A nanobody against a winged helix-turn-helix domain

The site on this winged helix-turn-helix domain-containing protein from Streptomyces umbrinus poses a problem of mixed chemistry. Its largely helical surface sets leucines and alanines, which offer nonpolar contact, beside polar side chains and backbone groups, which need hydrogen-bond partners when buried. Every structure and binding verdict described here came from computation, and none from experiment.

The target sequence: MGQGRAAVLQALEDGGTTSEAARRAGVTSATVSEHVRILREAGLTASVRDRNTMLHVPTPLGLSLLTANRSGEVRRRGTESEEAVVC

The starting nanobody: QVQLVESGGSLVQPGGSLRLSCAASGRTFGINAMGWFRQAPGKEREFVAAIDLSGGVTNYADSAKGRFTLSRDNTKNTVYLQMNSLKPDDTAVYYCAALELPLGSSLSRLYDYWGQGTQVTVSS

The two are predicted to dock like this:
């Protein structure tokens, strides 16, 4: 089962080709191609040519949203500092 | 549930300026990015600019760079698009959109909430 658009964006955190992202996200290359198009059209990824390959990389906005998405996941699992309570 | 209300669309002459506003209301605490898209008659909707609301990181489409500036007022849950040096090719309905975290699973869209749009017309 595909994990959807967030899994593809995370698979591209350090950049990659369509095939590399497909392997990392556990989905088909066709699925990655569709998600990359949507992410690019939304301003979250860019595609750049490196020699004879096309690399997909997150934009600064895409990286910011990845970081915020991870922080939200950690916060929801109830990991909090007790120091804030002392105040 | 989030509602987005755009305002500021108008008729302007080429070379003119406009400022668009988008105010978010409702359950806005999950909104992490807001931005603008536009759709000209007979064309597909296209990305213009977006800003993350926590860090203020922006991204602009090539057609907007150098002419449009996106800013935010987090106290009002509002983003602004300052559009300068307007051209006839900028004529479109401008839509505000908002992205909620955690990222959704929908294959057909990324931004969760959309406004009704505001018309910008640049008449030569």
């Amino acid at each position: 089962m595909g994990q959807g658009r967030a899994a593809v964006l995370q698979a591209l955190e350090d950049g990659g080709t369509t095939s590399e992202a497909a392997r990392r996200a556990g989905v088909t290359s066709a699925t990655v191609s569709e998600h990359v198009r949507i992410l690019r059209e939304a301003g979250l990824t860019a595609s750049v040519r490196d020699r004879n390959t096309m690399l997909h990389v997150p934009t600064p906005l895409g990286l910011s949203l990845l970081t915020a998405n991870r922080s939200g996941e950690v916060r929801r699992r109830g990991t909090e500092s007790e120091e804030a309570v002392v105040c | 549930q989030v509602q987005l209300v755009e305002s500021g669309g108008s008729l302007v002459q080429p070379g003119g300026s406009l400022r668009l506003s988008c105010a978010a209301s409702g359950r806005t605490f999950g909104i992490n990015a807001m931005g603008w898209f536009r759709q000209a008659p007979g064309k597909e909707r296209e990305f213009v600019a977006a800003i993350d609301l926590s860090g203020g990181v922006t991204n602009y489409a090539d057609s907007a760079k150098g002419r449009f500036t996106l800013s935010r007022d987090n106290t009002k849950n509002t983003v602004y698009l300052q559009m300068n040096s307007l051209k006839p090719d900028d004529t479109a309905v401008y839509y505000c959109a908002a992205l909620e975290l955690p990222l959704g699973s929908s294959l057909s869209r990324l931004y969760d909430y959309w406004g009704q749009g505001t018309q910008v017309t640049v008449s030569s």

Residues are numbered sequentially along each chain, with no antibody numbering scheme. In the starting model, the nanobody's framework residues F37 and F47 rested on target A42. CDR2 lay along the target from T59 to S64, while CDR3 reached target R5, A42 and N69. Each variant was made from the working design, the best so far, and compared with it.

The change G55→S, in CDR2, was favored by the calculation. Glycine had made no lasting contact, whereas serine formed a hydrogen bond with target S64, already the partner of binder D52. D52 also gained contact with target L65. A small hydroxyl group probably suited this polar spot, and S55 entered the working design.

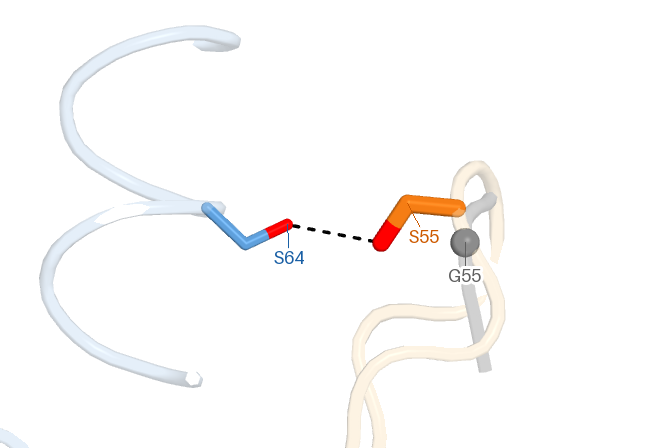
G55→S beside target S64, with the old side chain in gray, the new one in orange and the target in blue. The close-ups each come from a single predicted structure, whose polar contacts are dashed; only those that persist from model to model count as bonds in the text.

In CDR3, L107→S was expected to help. The leucine had only grazed target G2 and R5, and the serine made no persistent contact, so no new interaction explained the gain. Removing a greasy side chain with little to cover may have been useful. S107 was kept.

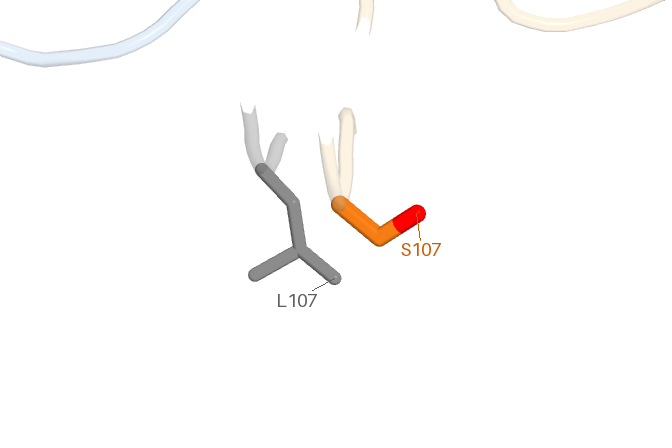
L107→S, with no target residue near enough to be drawn.

The calculation strongly disfavored P102→I, also in CDR3. Both residues merely brushed target N69, but the nanobody shifted on the target and its L101 lost contact with N69. Proline restricts the backbone and may have held the loop in a useful shape, so it stayed.

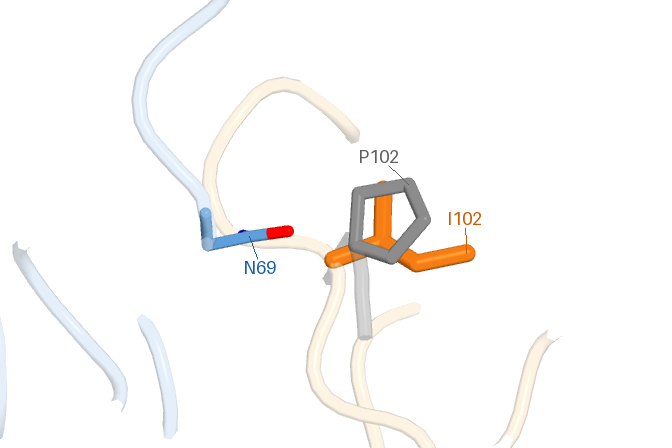
P102→I near target N69, with the old binder laid onto the new pose.

D52→R, in CDR2, was expected to hurt badly. The aspartate had hydrogen-bonded to target S64 and lain against S64 and L65. With arginine, the nanobody could not be placed reliably, perhaps because a long, positive side chain could not substitute for a short acceptor.

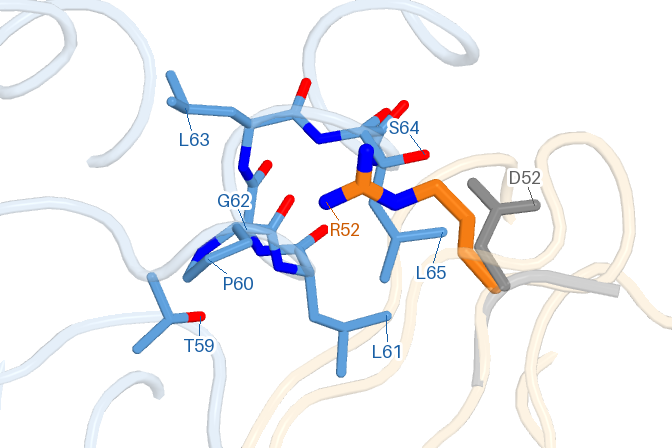
D52→R near target T59 to L65, with the variant laid onto the earlier design's pose.

D52→L was heavily disfavored, again leaving the binding arrangement uncertain. Leucine is close to aspartate in shape but cannot accept a side-chain hydrogen bond from target S64. This suggested that polarity mattered at position 52 as well as size.

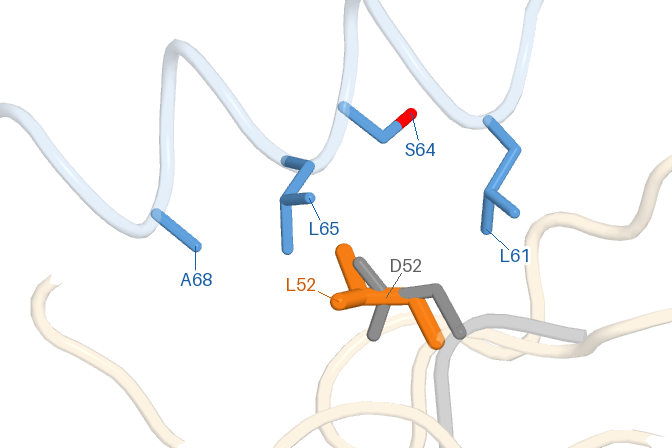
D52→L with target L61, S64, L65 and A68.

Pairing D52→L with R109→K in CDR3 was expected to do great harm, and gave no dependable model of the complex. Binder R109 had only skimmed target R5. Since D52→L was damaging alone, little could be learned about the lysine. Both D52 and R109 remained.

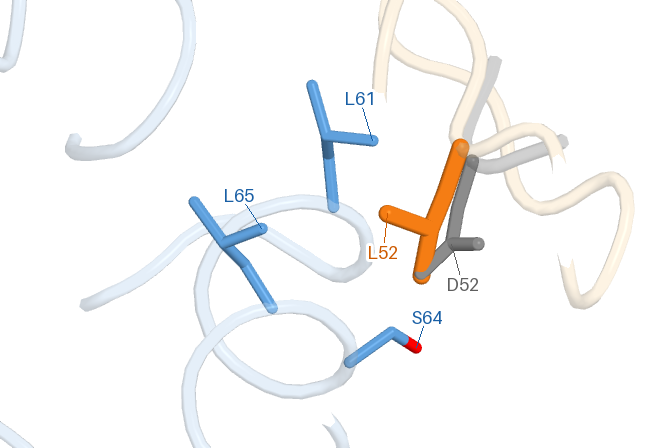
D52→L with target L61, S64 and L65.

Together, N32→Q in CDR1 and L103→I in CDR3 were favored. The longer glutamine kept the asparagine's contact with target L65 and also reached A68. Isoleucine preserved the leucine's contact with target N69, and added contact with L65 and a backbone hydrogen bond to N69. Both seemed to fit this helix more closely, although the variant could not divide the credit. Both were carried forward.

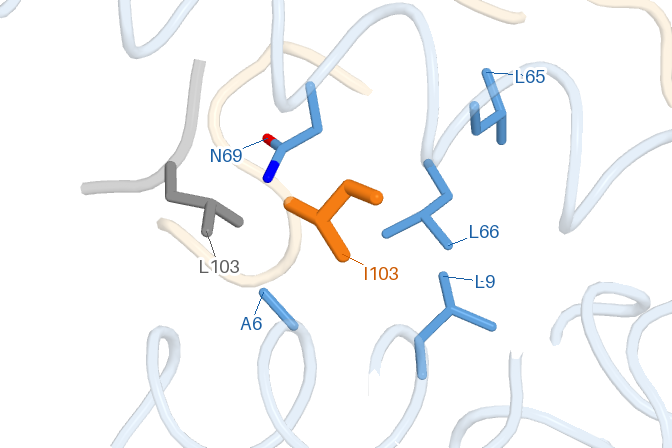
L103→I among target A6, L9, L65, L66 and N69, with the old binder laid onto the new pose.

G30→S, in CDR1, made essentially no difference to the calculation. Neither residue engaged the target consistently, so the added hydroxyl apparently had no partner there. The working design retained glycine.

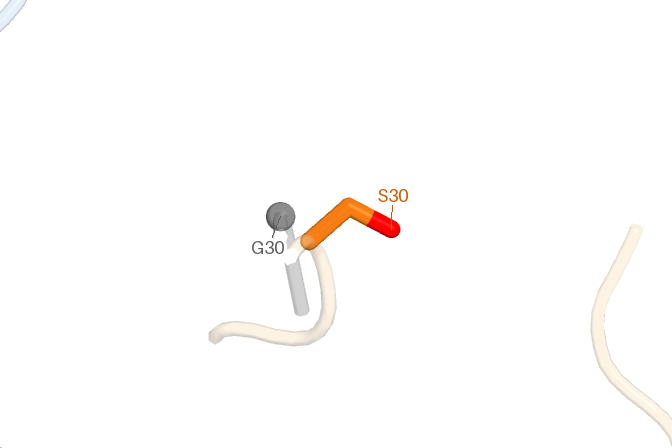
G30→S, with no target residue within drawing range.

The CDR3 change L110→N was expected to hurt. Leucine had nestled against target I38, A42 and L44, whereas asparagine made only glancing contact with I38, E41 and A42. Binder L99 gained contact with target L65, but this did not compensate. A polar amide was probably a poor cover for the nonpolar patch, and L110 stayed.

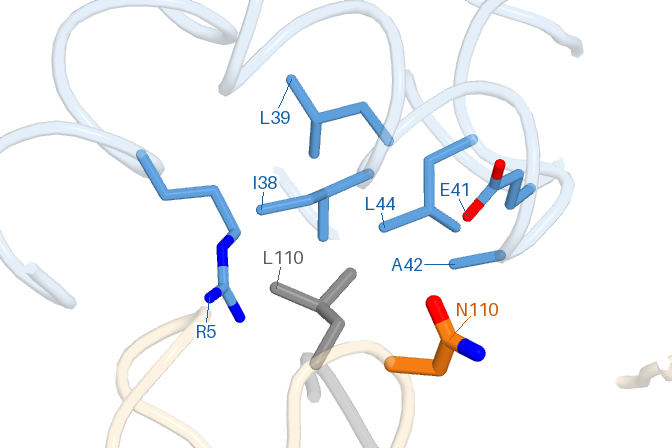
L110→N with target R5, I38, L39, E41, A42 and L44.

D52→N in CDR2, combined with S106→N in CDR3, was strongly disfavored. N52 kept the hydrogen bond and contact with target S64 but no longer lay against L65, and position 106 lost its faint contact with target R5. Binder S55 also lost its bond to S64, and binder Q32 its contact with A68. Even an amide may have disturbed the arrangement around S64, but either change could have been responsible. Neither was adopted.

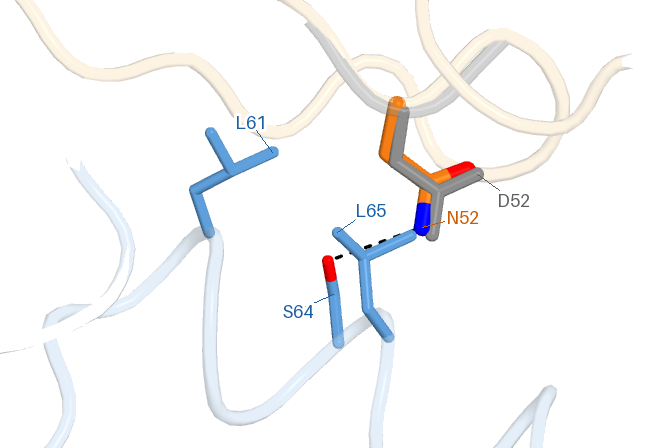
D52→N with target L61, S64 and L65.

The calculation favored G104→K in CDR3. Glycine had scarcely met target G2, while the lysine's backbone formed a hydrogen bond with target R5. Binder I103 now rested against R5 too, and binder S105 bonded to the backbone of G4 and R5. Because the new interactions came from the main chain and the neighbors, the benefit probably reflected loop shape more than positive charge. K104 joined the working design.

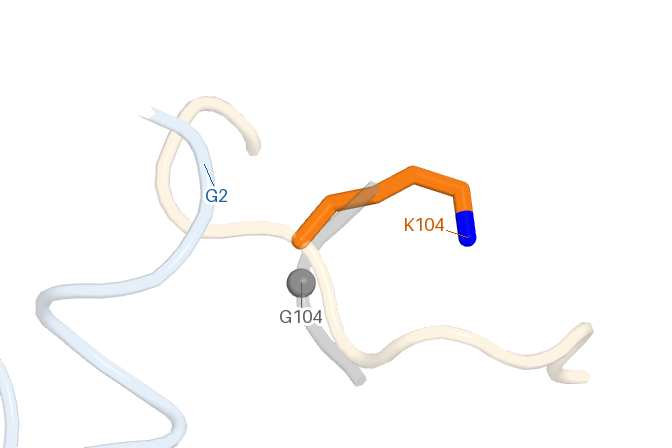
G104→K near target G2.

I103→Y and S107→D, both in CDR3, were together expected to hurt severely. I103 had lain against target R5 and N69, with a backbone bond to N69, and the backbone of S107 had by now bonded to R5. The variant had no trustworthy placement. The bulky ring or the new negative charge might have disrupted the loop, and both were discarded.

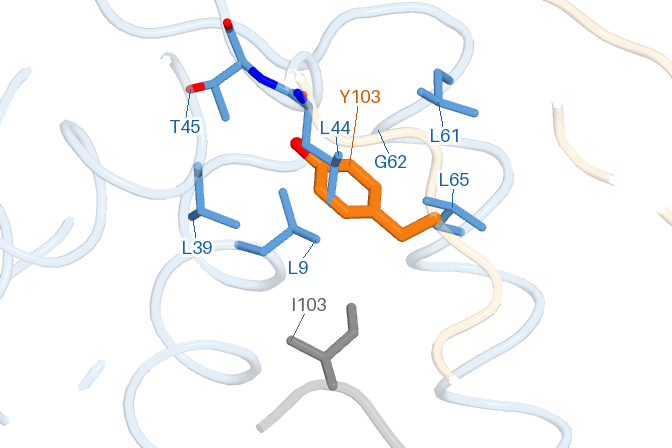
I103→Y with target L9, L39, L44, T45, L61, G62 and L65, the variant being laid onto the earlier design's pose.

On its own, S107→E was sharply disfavored, and the nanobody's position was again unresolved. An acid might have seemed a natural partner for target R5, but serine had made that bond through its backbone. Leucine had been tolerated here earlier, so charge was a likelier problem than size alone, though the contacts did not establish a cause. S107 remained.

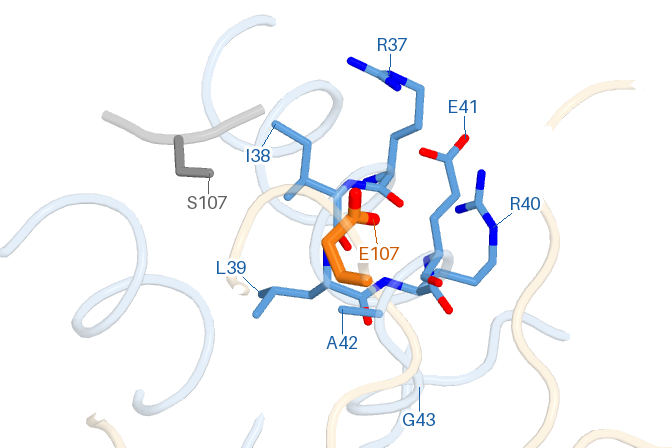
S107→E near target R37 to G43, with the variant laid onto the earlier design's pose.

A large penalty was expected from L101→P in CDR3. Leucine had covered target A68 and N69, while proline only brushed N69. Binder I103 also lost its contact and backbone bond with N69. New contacts from binder Q32 to target L65 and binder L110 to target I38 did not make up for this. Proline probably both shortened the side chain's reach and bent the loop, so L101 was retained.

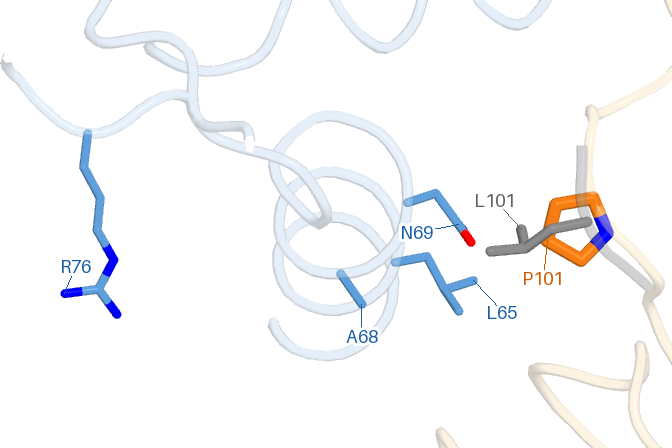
L101→P with target L65, A68, N69 and R76.

The CDR3 pair L99→F and L101→I was greatly disfavored, yielding no credible arrangement of the complex. L99 had lacked a stable target contact in the working design, while L101 had rested on target A68 and N69. The larger ring or the branching close to the backbone could have distorted the loop, but their effects were not separated. Both leucines stayed.

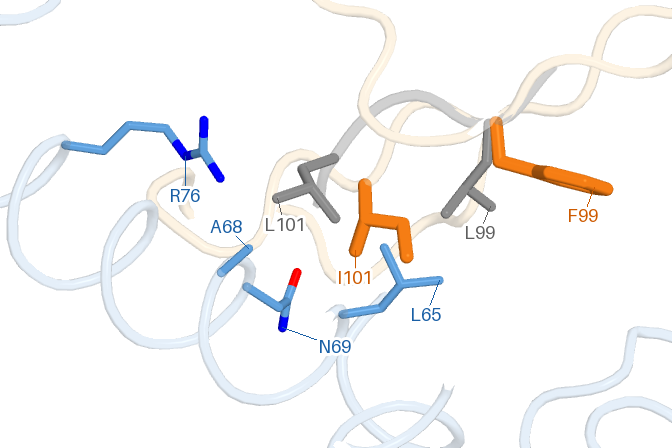
L99→F and L101→I near target L65, A68, N69 and R76, with the variant laid onto the earlier design's pose.

The reversal I103→L was expected to hurt. Leucine kept the backbone bond to target N69 but lost isoleucine's close contact with R5 and N69, although binder Q32 regained contact with target L65. This isolated a preference for isoleucine in the current loop, probably because its branching fitted better between those target residues. I103 was kept.

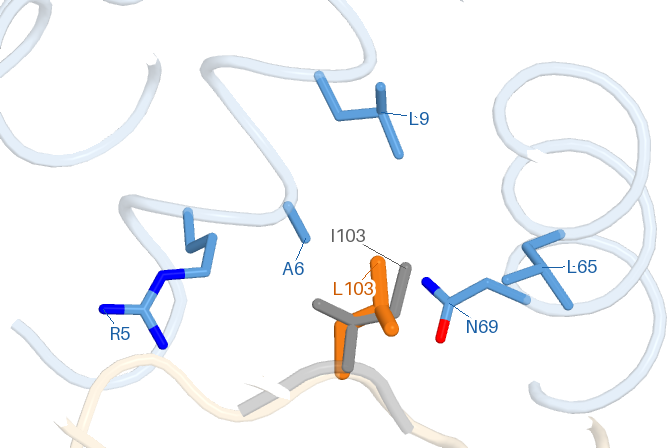
I103→L with target R5, A6, L9, L65 and N69.

The best design overall carried N32→Q, G55→S, L103→I, G104→K and L107→S. The calculation favored it over the starting nanobody by a wide margin and modelled its interface with confidence.

Its sequence: QVQLVESGGSLVQPGGSLRLSCAASGRTFGIQAMGWFRQAPGKEREFVAAIDLSSGVTNYADSAKGRFTLSRDNTKNTVYLQMNSLKPDDTAVYYCAALELPIKSSSSRLYDYWGQGTQVTVSS

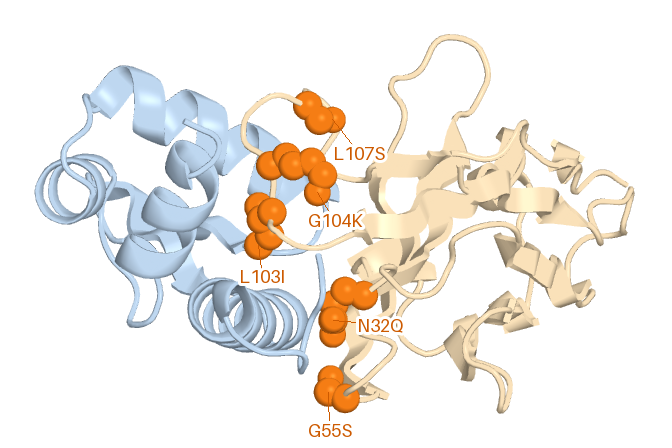
The whole final complex, with the target in pale blue, the binder in pale orange and the side chains that differ from the start as orange spheres.

For this target, the predictions favored short polar partners for S64, supplied by binder D52 and S55. They favored nonpolar cover elsewhere: binder L110 on target A42 and L44, L101 on A68 and N69, and I103 between R5 and N69. They also favored a CDR3 containing P102, K104 and S107, which presented its backbone to target R5 and N69. Binder F37, F47 and Y111 around target A42, and N59 bonded to the backbone of target G43, contributed to the modelled interface but were never varied. Also untested was binder E44, which sat near the like charge of target E41.

The predictions argued against arginine or leucine at binder position 52, proline at 101, isoleucine at 102, glutamate at 107 and asparagine at 110. Changes disfavored only in pairs remained suspect without being individually implicated.